A phenylalanine on a proline-rich loop is the most distinctive residue of this site, which also takes in a short helix and neighbouring loops. The target is annotated as a copper-type dissimilatory nitrite reductase (NO-forming) apoprotein from a Bacteroidota bacterium.

Target sequence: MKKPMMYALLLGGFIALQSCGGSTETKTEAPAATAVAKTETAPVQEEPFAAGKKIYMEKCIVCHQANGQGISGAFPSLAGSEFLLTNKVGAIAQTLNGAPGGSTIKGVKYSAPMPFQVDTKEDAVAVINFVLNSFGNKGGTVTLDDAKDIVINPRP

The starting design is an 81-residue minibinder: QKYSREELFRRAMRILRRIARKAGFSETAFLDQFKGFGNLEDAARALRALAEALREQYGLSEEEEEELIEAFIEEYRRRRQ

Co-folded model of the target and the binder:
Amino acid sequence: MKKPMMYALLLGGFIALQSCGGSTETKTEAPAATAVAKTETAPVQEEPFAAGKKIYMEKCIVCHQANGQGISGAFPSLAGSEFLLTNKVGAIAQTLNGAPGGSTIKGVKYSAPMPFQVDTKEDAVAVINFVLNSFGNKGGTVTLDDAKDIVINPRP
Amino acid sequence: QKYSREELFRRAMRILRRIARKAGFSETAFLDQFKGFGNLEDAARALRALAEALREQYGLSEEEEEELIEAFIEEYRRRRQ
């Protein structure tokens, strides 16, 4: 009873070594294993705009909703937003500094002010890139250079 | 006033968890949303707009709406101390 088990452990050790080395040797071809590893390390495996999506889900979704449609009478839709799509730098600034209430968009009045949502230009650019390319938008992208002249308001 | 601060917060979080399951957001995201206002008046305006919309969309009673507003105002003041 004991010797067969000890025997199996030794064979298992060899097989495990061959599994690590030799099947990497299955030839490995390596290419299979290497290709898998390479694709796993490639940053493009993640969804585009993943950092911006995370910020949206943490900061924006309560008011603008999961579908980006906002809340009628209170918070505007991001889908097809003329402001967002034609004034991308202004959208970055609004994410950093907030906006007063009382806006009217396509004849609909939105009374709620928007608070600032993020503290860095990096985060503002990330979330604006996400919304420019979500909810049916095809708004392109923005960069930190686009935000270079934005002055971030003092925080309370 | 009718409830202690801790009890008021627990009641509000129960309401938010119910809404968050339906709407797909977290209750902590709701409370954190309003720290970005520089004064209570702007925060209260935004909260009233949001609470009225949530009442229409998710069946919040007027009493539940008032409890959310009261709990938020208390949390806003606490974070400013």

All structures and binding effects here are predictions drawn from modelled interfaces, and none has been measured. Each step modifies the current lead, the best design so far. Substituted residues always belong to the binder, and the partners they touch belong to the target.

Step 1. The starting design has no reliable placement on the target, so its contacts are unknown. What follows from changing glycine 24 to glutamate and glycine 36 to asparagine, both in loops, and aspartate 32 to asparagine in helix 2?

Result: The predicted effect is positive, and this becomes the current lead. Asn36 lies against Phe116 and hydrogen bonds to its backbone, Glu24 rests on Ala66, and Asn32 grazes Glu58. The new hydrogen bond and the removal of a negative charge near Glu58 may both help, though their effects cannot be separated.

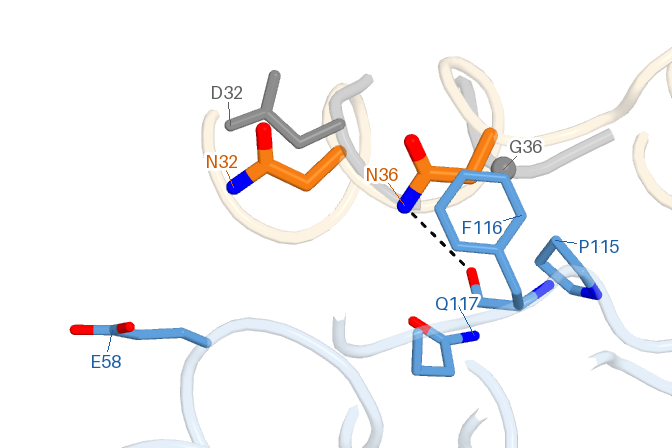
Glycine 36 to asparagine and aspartate 32 to asparagine, with old side chains gray, new ones orange, and target Glu58, Pro115, Phe116 and Gln117 blue. In every panel, a dashed line is a polar contact in that particular model; the text follows the consensus of the predictions, so the two can differ.

Step 2. Glu24 touches Ala66. In helix 3, Ala46 meets Pro113, while Ala49 only skims Ala74, Phe75, Ser111 and Ala112. What happens on changing glutamate 24 to glutamine, alanine 46 to phenylalanine and alanine 49 to isoleucine?

Result: The set is predicted to strengthen binding and is kept. Phe46 reaches Cys63, Phe75 and Pro113, Ile49 settles on Ala112, and Gln24 makes only glancing contacts. Binder Tyr58 gains a hydrogen bond to Gln65, while binder Gln33, Phe37 and Asp42 lose some packing. The larger hydrophobic side chains probably cover this nonpolar patch better.

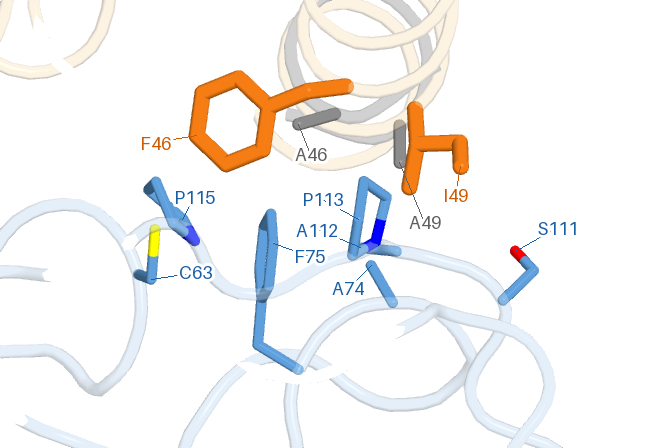
Alanine 46 to phenylalanine and alanine 49 to isoleucine, near target Cys63, Phe75, Ala112 and Pro113.

Step 3. Ala51, in helix 3, has no lasting contact with the target. Does changing alanine 51 to valine matter?

Result: The substitution is predicted to be helpful and is carried forward. Valine has no steady partner either, so the contacts do not explain the gain.

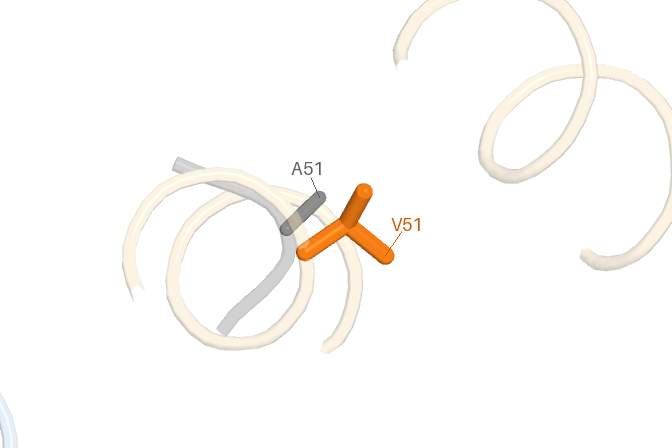
Alanine 51 to valine, with no target residue near enough to draw.

Step 4. Gln24 brushes Met57, Ile61 and Ala66, Asn36 hydrogen bonds to Phe116, and Gln57 in helix 3 grazes Gln65 and Ile71. How do glutamine 24 to phenylalanine, asparagine 36 to methionine and glutamine 57 to histidine fare?

Result: The variant is predicted to bind worse and is dropped. Phe24 lies on Ala66, His57 on Ile71 and Met36 on Phe116. Methionine cannot replace the amide's hydrogen bond to the target backbone, a loss that may outweigh the added packing.

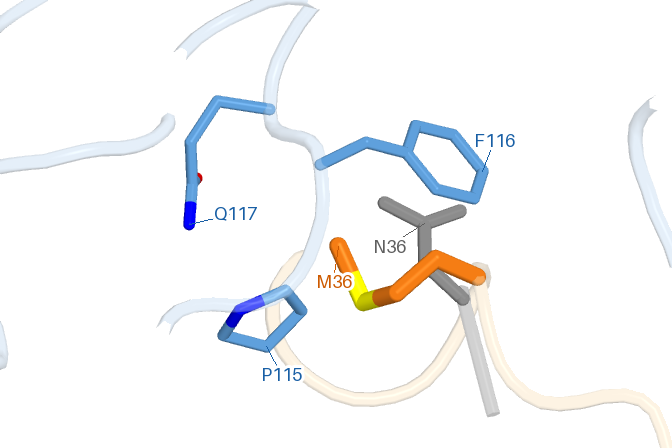
Asparagine 36 to methionine, beside target Pro115, Phe116 and Gln117.

Step 5. Phe46 sits against Cys63, Phe75, Pro113 and Pro115. What is the effect of phenylalanine 46 to leucine alone?

Result: It is predicted to weaken binding, so phenylalanine stays. Leucine keeps only Phe75 and Pro113. Binder residues 37, 45 and 49 pick up packing nearby, while Tyr58 stops packing against Gln65. The broad ring apparently spans this patch better than a smaller, branched chain.

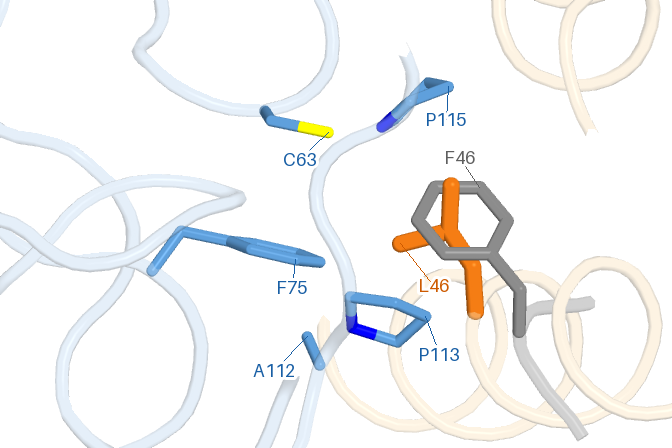
Phenylalanine 46 to leucine, among target Cys63, Phe75, Pro113 and Pro115.

Step 6. Gln33, in helix 2, touches Val62 and hydrogen bonds to Gln117 and the Lys59 backbone. Asn36 bonds to Phe116, and Leu50 in helix 3 contacts Val62 and Phe75. What comes of glutamine 33 to glutamate, asparagine 36 to phenylalanine and leucine 50 to alanine?

Result: The predicted effect is strongly negative, and the current lead stands. The variant cannot be placed with confidence. Removing two hydrogen bond donors and a hydrophobic support at once is a plausible cause.

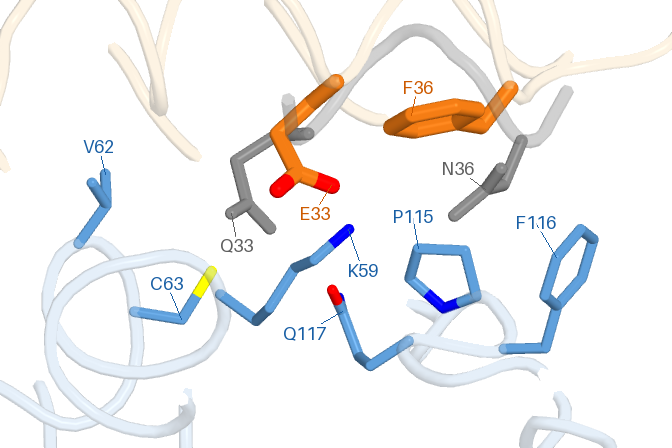
Glutamine 33 to glutamate and asparagine 36 to phenylalanine, overlaid on the earlier pose near target Lys59, Val62, Phe116 and Gln117.

Step 7. Along helix 3, Phe46 covers the patch around Pro113, Ile49 meets Ala112, and Ala53 meets Ile71. What about phenylalanine 46 to valine, isoleucine 49 to leucine and alanine 53 to proline?

Result: Together they are predicted to destabilize the complex greatly and are discarded. Val46 misses Cys63 and Pro115, although Leu49 adds Ala74 and Phe75 and Pro53 retains Ile71. Hydrogen bonds to target Gln117 and Gln65 disappear. Proline may distort the helix, compounding the loss of the ring.

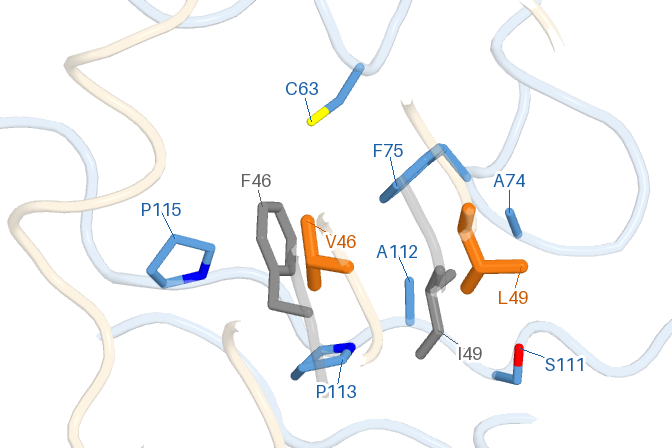
Isoleucine 49 to leucine and phenylalanine 46 to valine, with target Ala74, Phe75, Ala112 and Pro113.

Step 8. Ala29 in helix 2 rests on Glu58, Phe46 on the nonpolar patch, and Ala53 on Ile71. How does the design respond to alanine 29 to arginine, phenylalanine 46 to leucine and alanine 53 to arginine?

Result: It is predicted to bind far worse, with no dependable pose, and nothing is kept. Leu46 alone has a milder cost, which suggests that one or both arginines crowd places where alanine fits.

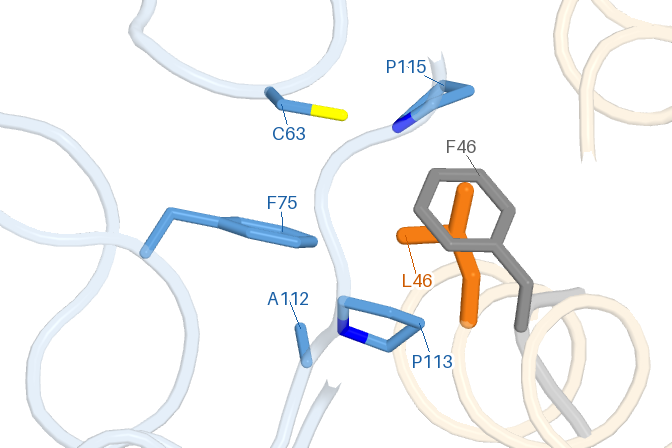
Phenylalanine 46 to leucine, shown with target Cys63, Phe75, Ala112, Pro113 and Pro115.

Step 9. Phe30 in helix 2 contacts Val62, loop residue Phe37 contacts Pro115, and Gln57 skims Gln65 and Ile71. What do phenylalanine 30 to isoleucine, phenylalanine 37 to alanine and glutamine 57 to lysine do?

Result: The combination is predicted to be very harmful and is set aside. Ile30 still meets Val62 and Lys57 lies against Gln65 and Ile71, but Ala37 hardly reaches Pro115, and Tyr58 loses its packing on Gln65. Reduced hydrophobic bulk at binder position 30 or 37 may be responsible.

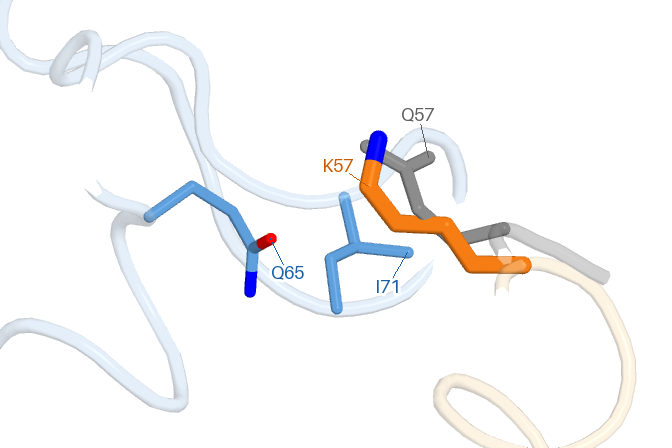
Glutamine 57 to lysine, next to target Gln65 and Ile71.

Step 10. Ala29 touches Glu58, while Phe46 and Leu50 together cover a surface including Val62, Phe75 and Pro113. What follows from alanine 29 to phenylalanine, phenylalanine 46 to valine and leucine 50 to serine?

Result: These are predicted to weaken binding sharply, leaving the current lead in place. No reliable pose emerges. Shrinking two nonpolar residues, and making one polar, probably undermines the packing, and a ring at 29 may add crowding.

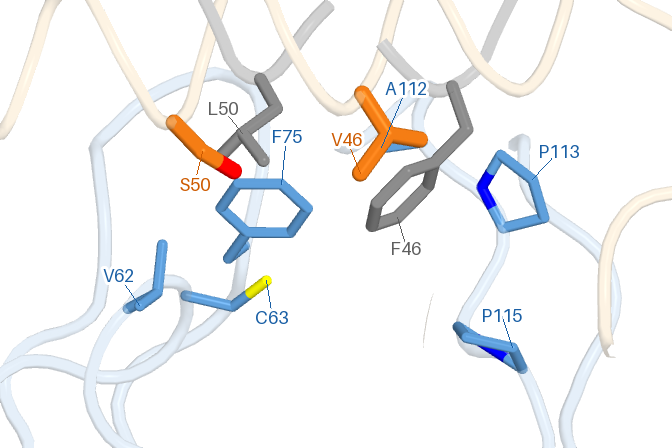
Phenylalanine 46 to valine and leucine 50 to serine, near target Val62, Phe75, Pro113 and Pro115.

Step 11. Gln33 and Asn36 hydrogen bond to the target backbone, and Leu50 bridges Val62 and Phe75. What is the outcome of glutamine 33 to arginine, asparagine 36 to arginine and leucine 50 to alanine?

Result: The predicted effect is large and negative, so none is adopted. Arg36 forms a salt bridge with Asp119, but both arginines approach the positive Lys59, and Arg36 also nears Arg155. Binder positions 32, 33 and 36 lose their bonds to the target backbone, and Ala50 falls short of Val62. Repulsion and lost contacts likely outweigh the salt bridge.

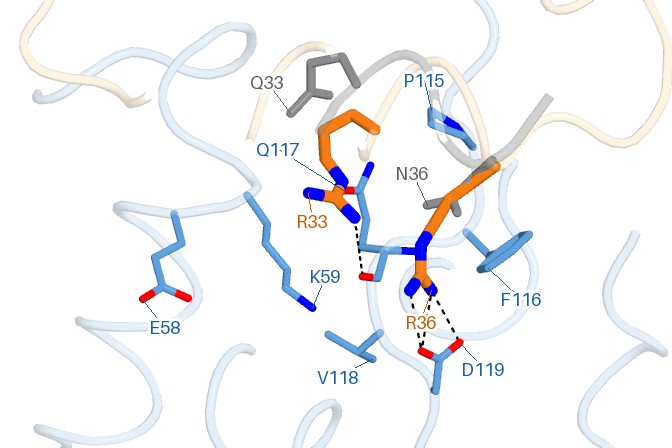
Glutamine 33 to arginine and asparagine 36 to arginine, with target Lys59, Phe116, Gln117 and Asp119.

Step 12. Loop residue Gly38 grazes Pro156, Phe46 reaches from Cys63 to Pro115, and Gln57 brushes Gln65 and Ile71. How do glycine 38 to serine, phenylalanine 46 to tryptophan and glutamine 57 to asparagine perform?

Result: This variant is predicted to bind much worse and is abandoned. Trp46 keeps Cys63, Phe75 and Pro113 but loses Pro115, Ser38 and Asn57 make only faint contact, and Tyr58 no longer packs against Gln65. Tryptophan may be too bulky, or the loop may need glycine's flexibility.

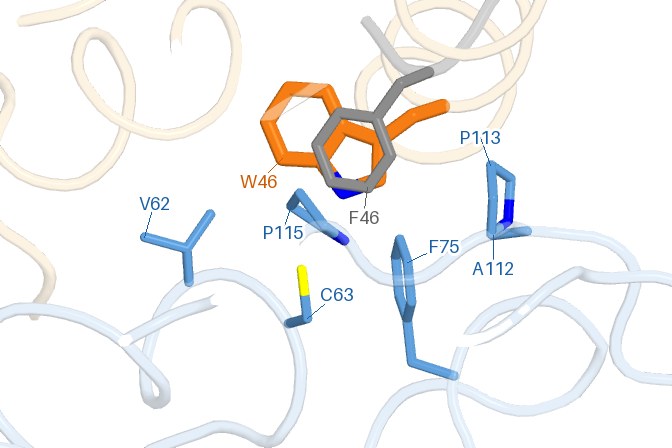
Phenylalanine 46 to tryptophan, among target Val62, Cys63, Phe75, Pro113 and Pro115.

Step 13. Loop residue Phe25 lies on Ile61 and Val62. What does a single added hydroxyl do, in phenylalanine 25 to tyrosine?

Result: It is predicted to be severely harmful, and phenylalanine remains. Tyrosine touches the same two residues, while Tyr58 loses its packing on Gln65. The contacts hardly explain so large an effect, though a polar hydroxyl may be costly in these nonpolar surroundings.

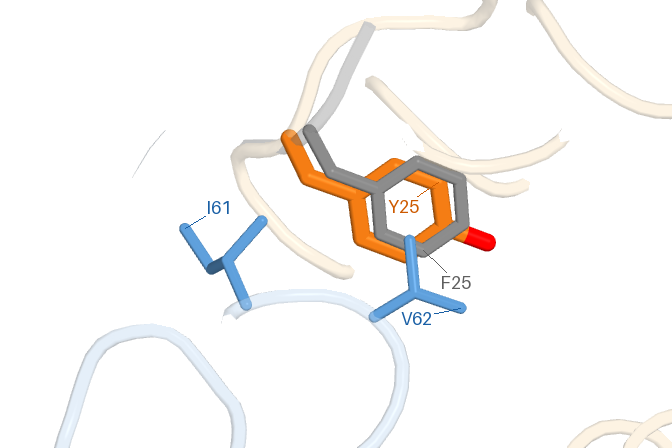
Phenylalanine 25 to tyrosine, beside target Ile61 and Val62.

Step 14. Thr28 in helix 2 has no steady partner, Phe37 rests on Pro115, and Gln57 lightly touches Gln65 and Ile71. What comes of threonine 28 to lysine, phenylalanine 37 to valine and glutamine 57 to lysine?

Result: The trio is predicted to stabilize the complex and joins the current lead. Val37 holds Pro115, Lys57 lies along Gln65 and Ile71, and Lys28 stays free of the target. Binder Gln33 loses its bond to Gln117. Lysine's long chain may improve packing, but it also appears in step 9, so the accompanying substitutions evidently matter.

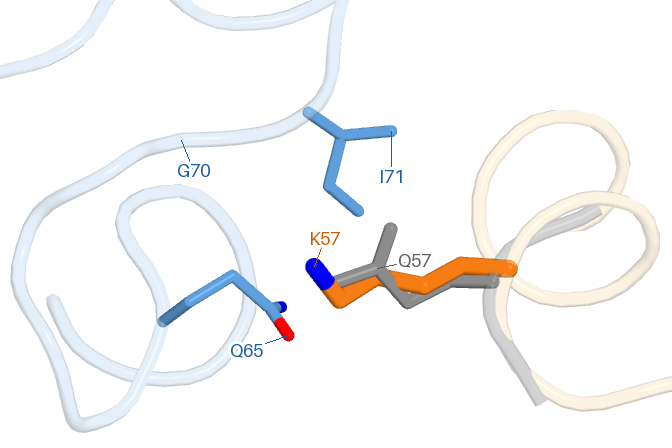
Glutamine 57 to lysine, near target Gln65, Gly70 and Ile71.

Step 15. Ile49 sits against Ala112. What happens on returning isoleucine 49 to alanine?

Result: The reversal is predicted to weaken binding, so isoleucine is retained. Alanine only skims Phe75 and Ala112, and Lys57 loses Gln65, although Phe46 gains contact with Cys63. This isolates one substitution from step 2 and suggests that position 49 needs enough bulk to reach the target loop.

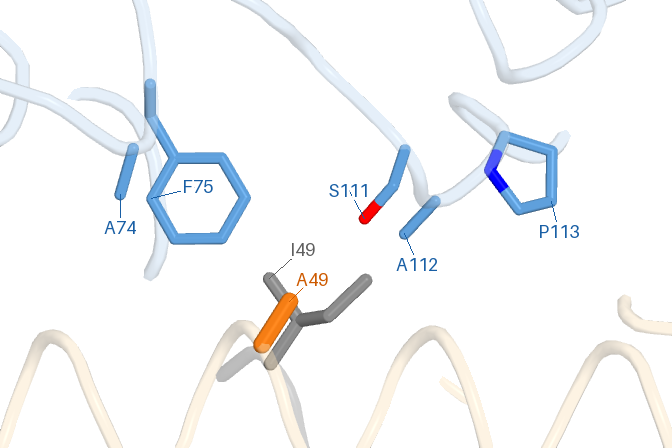
Isoleucine 49 to alanine, with target Ala74, Phe75, Ser111 and Ala112.

Step 16. Loop residue Ser26 makes no persistent target contact. How does serine 26 to threonine fare?

Result: The substitution is predicted to be harmless, with about the same binding, and is not taken up. Threonine also lacks a partner, so its extra methyl group probably has little to act on.

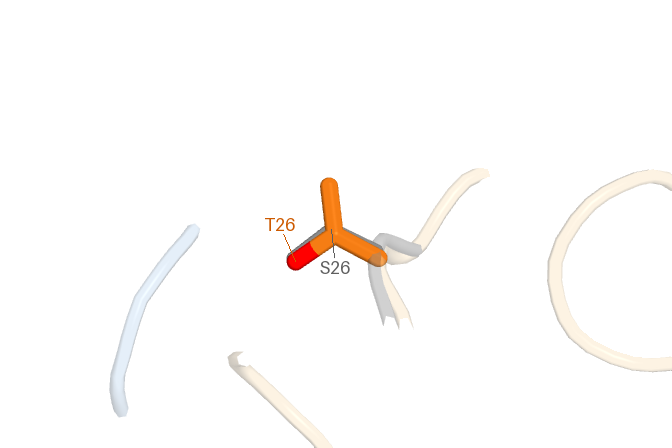
Serine 26 to threonine, with no target residue close enough to show.

Step 17. In helix 3, Arg45 grazes Pro113 and Glu52 has no steady contact, nor does Arg80 in helix 4. What do arginine 45 to leucine, glutamate 52 to arginine and arginine 80 to histidine do?

Result: The predicted effect is roughly neutral, and the current lead is unchanged. None of the new side chains consistently meets the target, which may be why the charge changes are tolerated.

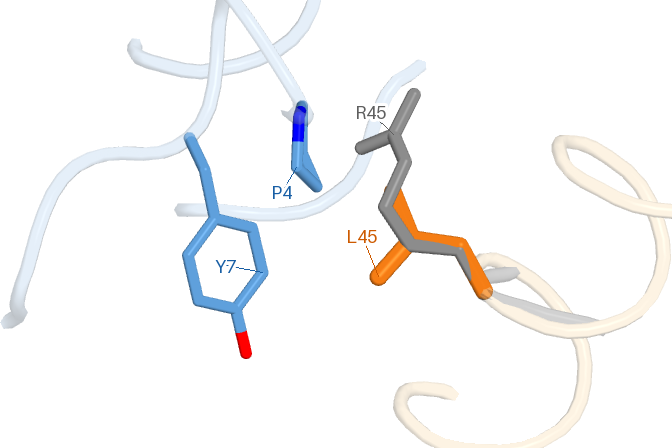
Arginine 45 to leucine, with the earlier binder overlaid on the new pose and target Pro4 and Tyr7 drawn.

Step 18. Tyr58, in helix 3, both leans on Gln65 and hydrogen bonds to it. What is the effect of tyrosine 58 to asparagine?

Result: The variant is predicted to bind worse, and tyrosine stays. Both contacts vanish. Asparagine can form hydrogen bonds but is probably too short to make this one.

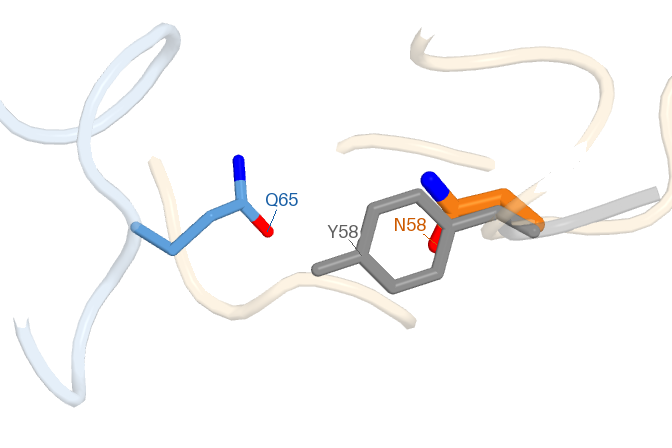
Tyrosine 58 to asparagine, beside target Gln65.

The best design is the one from step 14, which builds on steps 1, 2 and 3 and is predicted to bind far better than the start, with a confidently modelled interface.

Its sequence: QKYSREELFRRAMRILRRIARKAQFSEKAFLNQFKNVGNLEDAARFLRILVEALREKYGLSEEEEEELIEAFIEEYRRRRQ

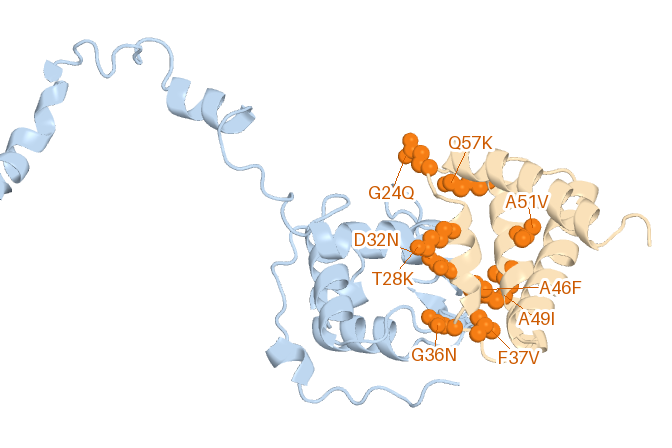
The whole final complex, with the target pale blue, the binder pale orange, and side chains that differ from the start as orange spheres.

The predictions favor a binder with well-sized hydrophobic side chains: Phe25 on target Ile61 and Val62, Phe46 on Pro113 and Pro115, and Ile49 on Ala112. Single substitutions support each of these, as well as Tyr58 against Gln65 and, for unexplained reasons, Val51. Evidence from combined substitutions points less directly to Phe30 on Val62, Leu50 on Val62 and Phe75, Val37 on Pro115, and Lys57 along Gln65 and Ile71. It also favors neutral amides at binder positions 32, 33 and 36, which hydrogen bond to the backbone of target Glu58, Lys59 and Phe116, respectively.

On the binder, the predictions disfavor tyrosine at 25 and smaller side chains at 46, 49 or 58. With less certainty about individual causes, they also argue against tryptophan at 46, a small residue at 50, charged or nonpolar replacements for the amides at 33 and 36, bulky residues at 29 or 53, and proline within helix 3.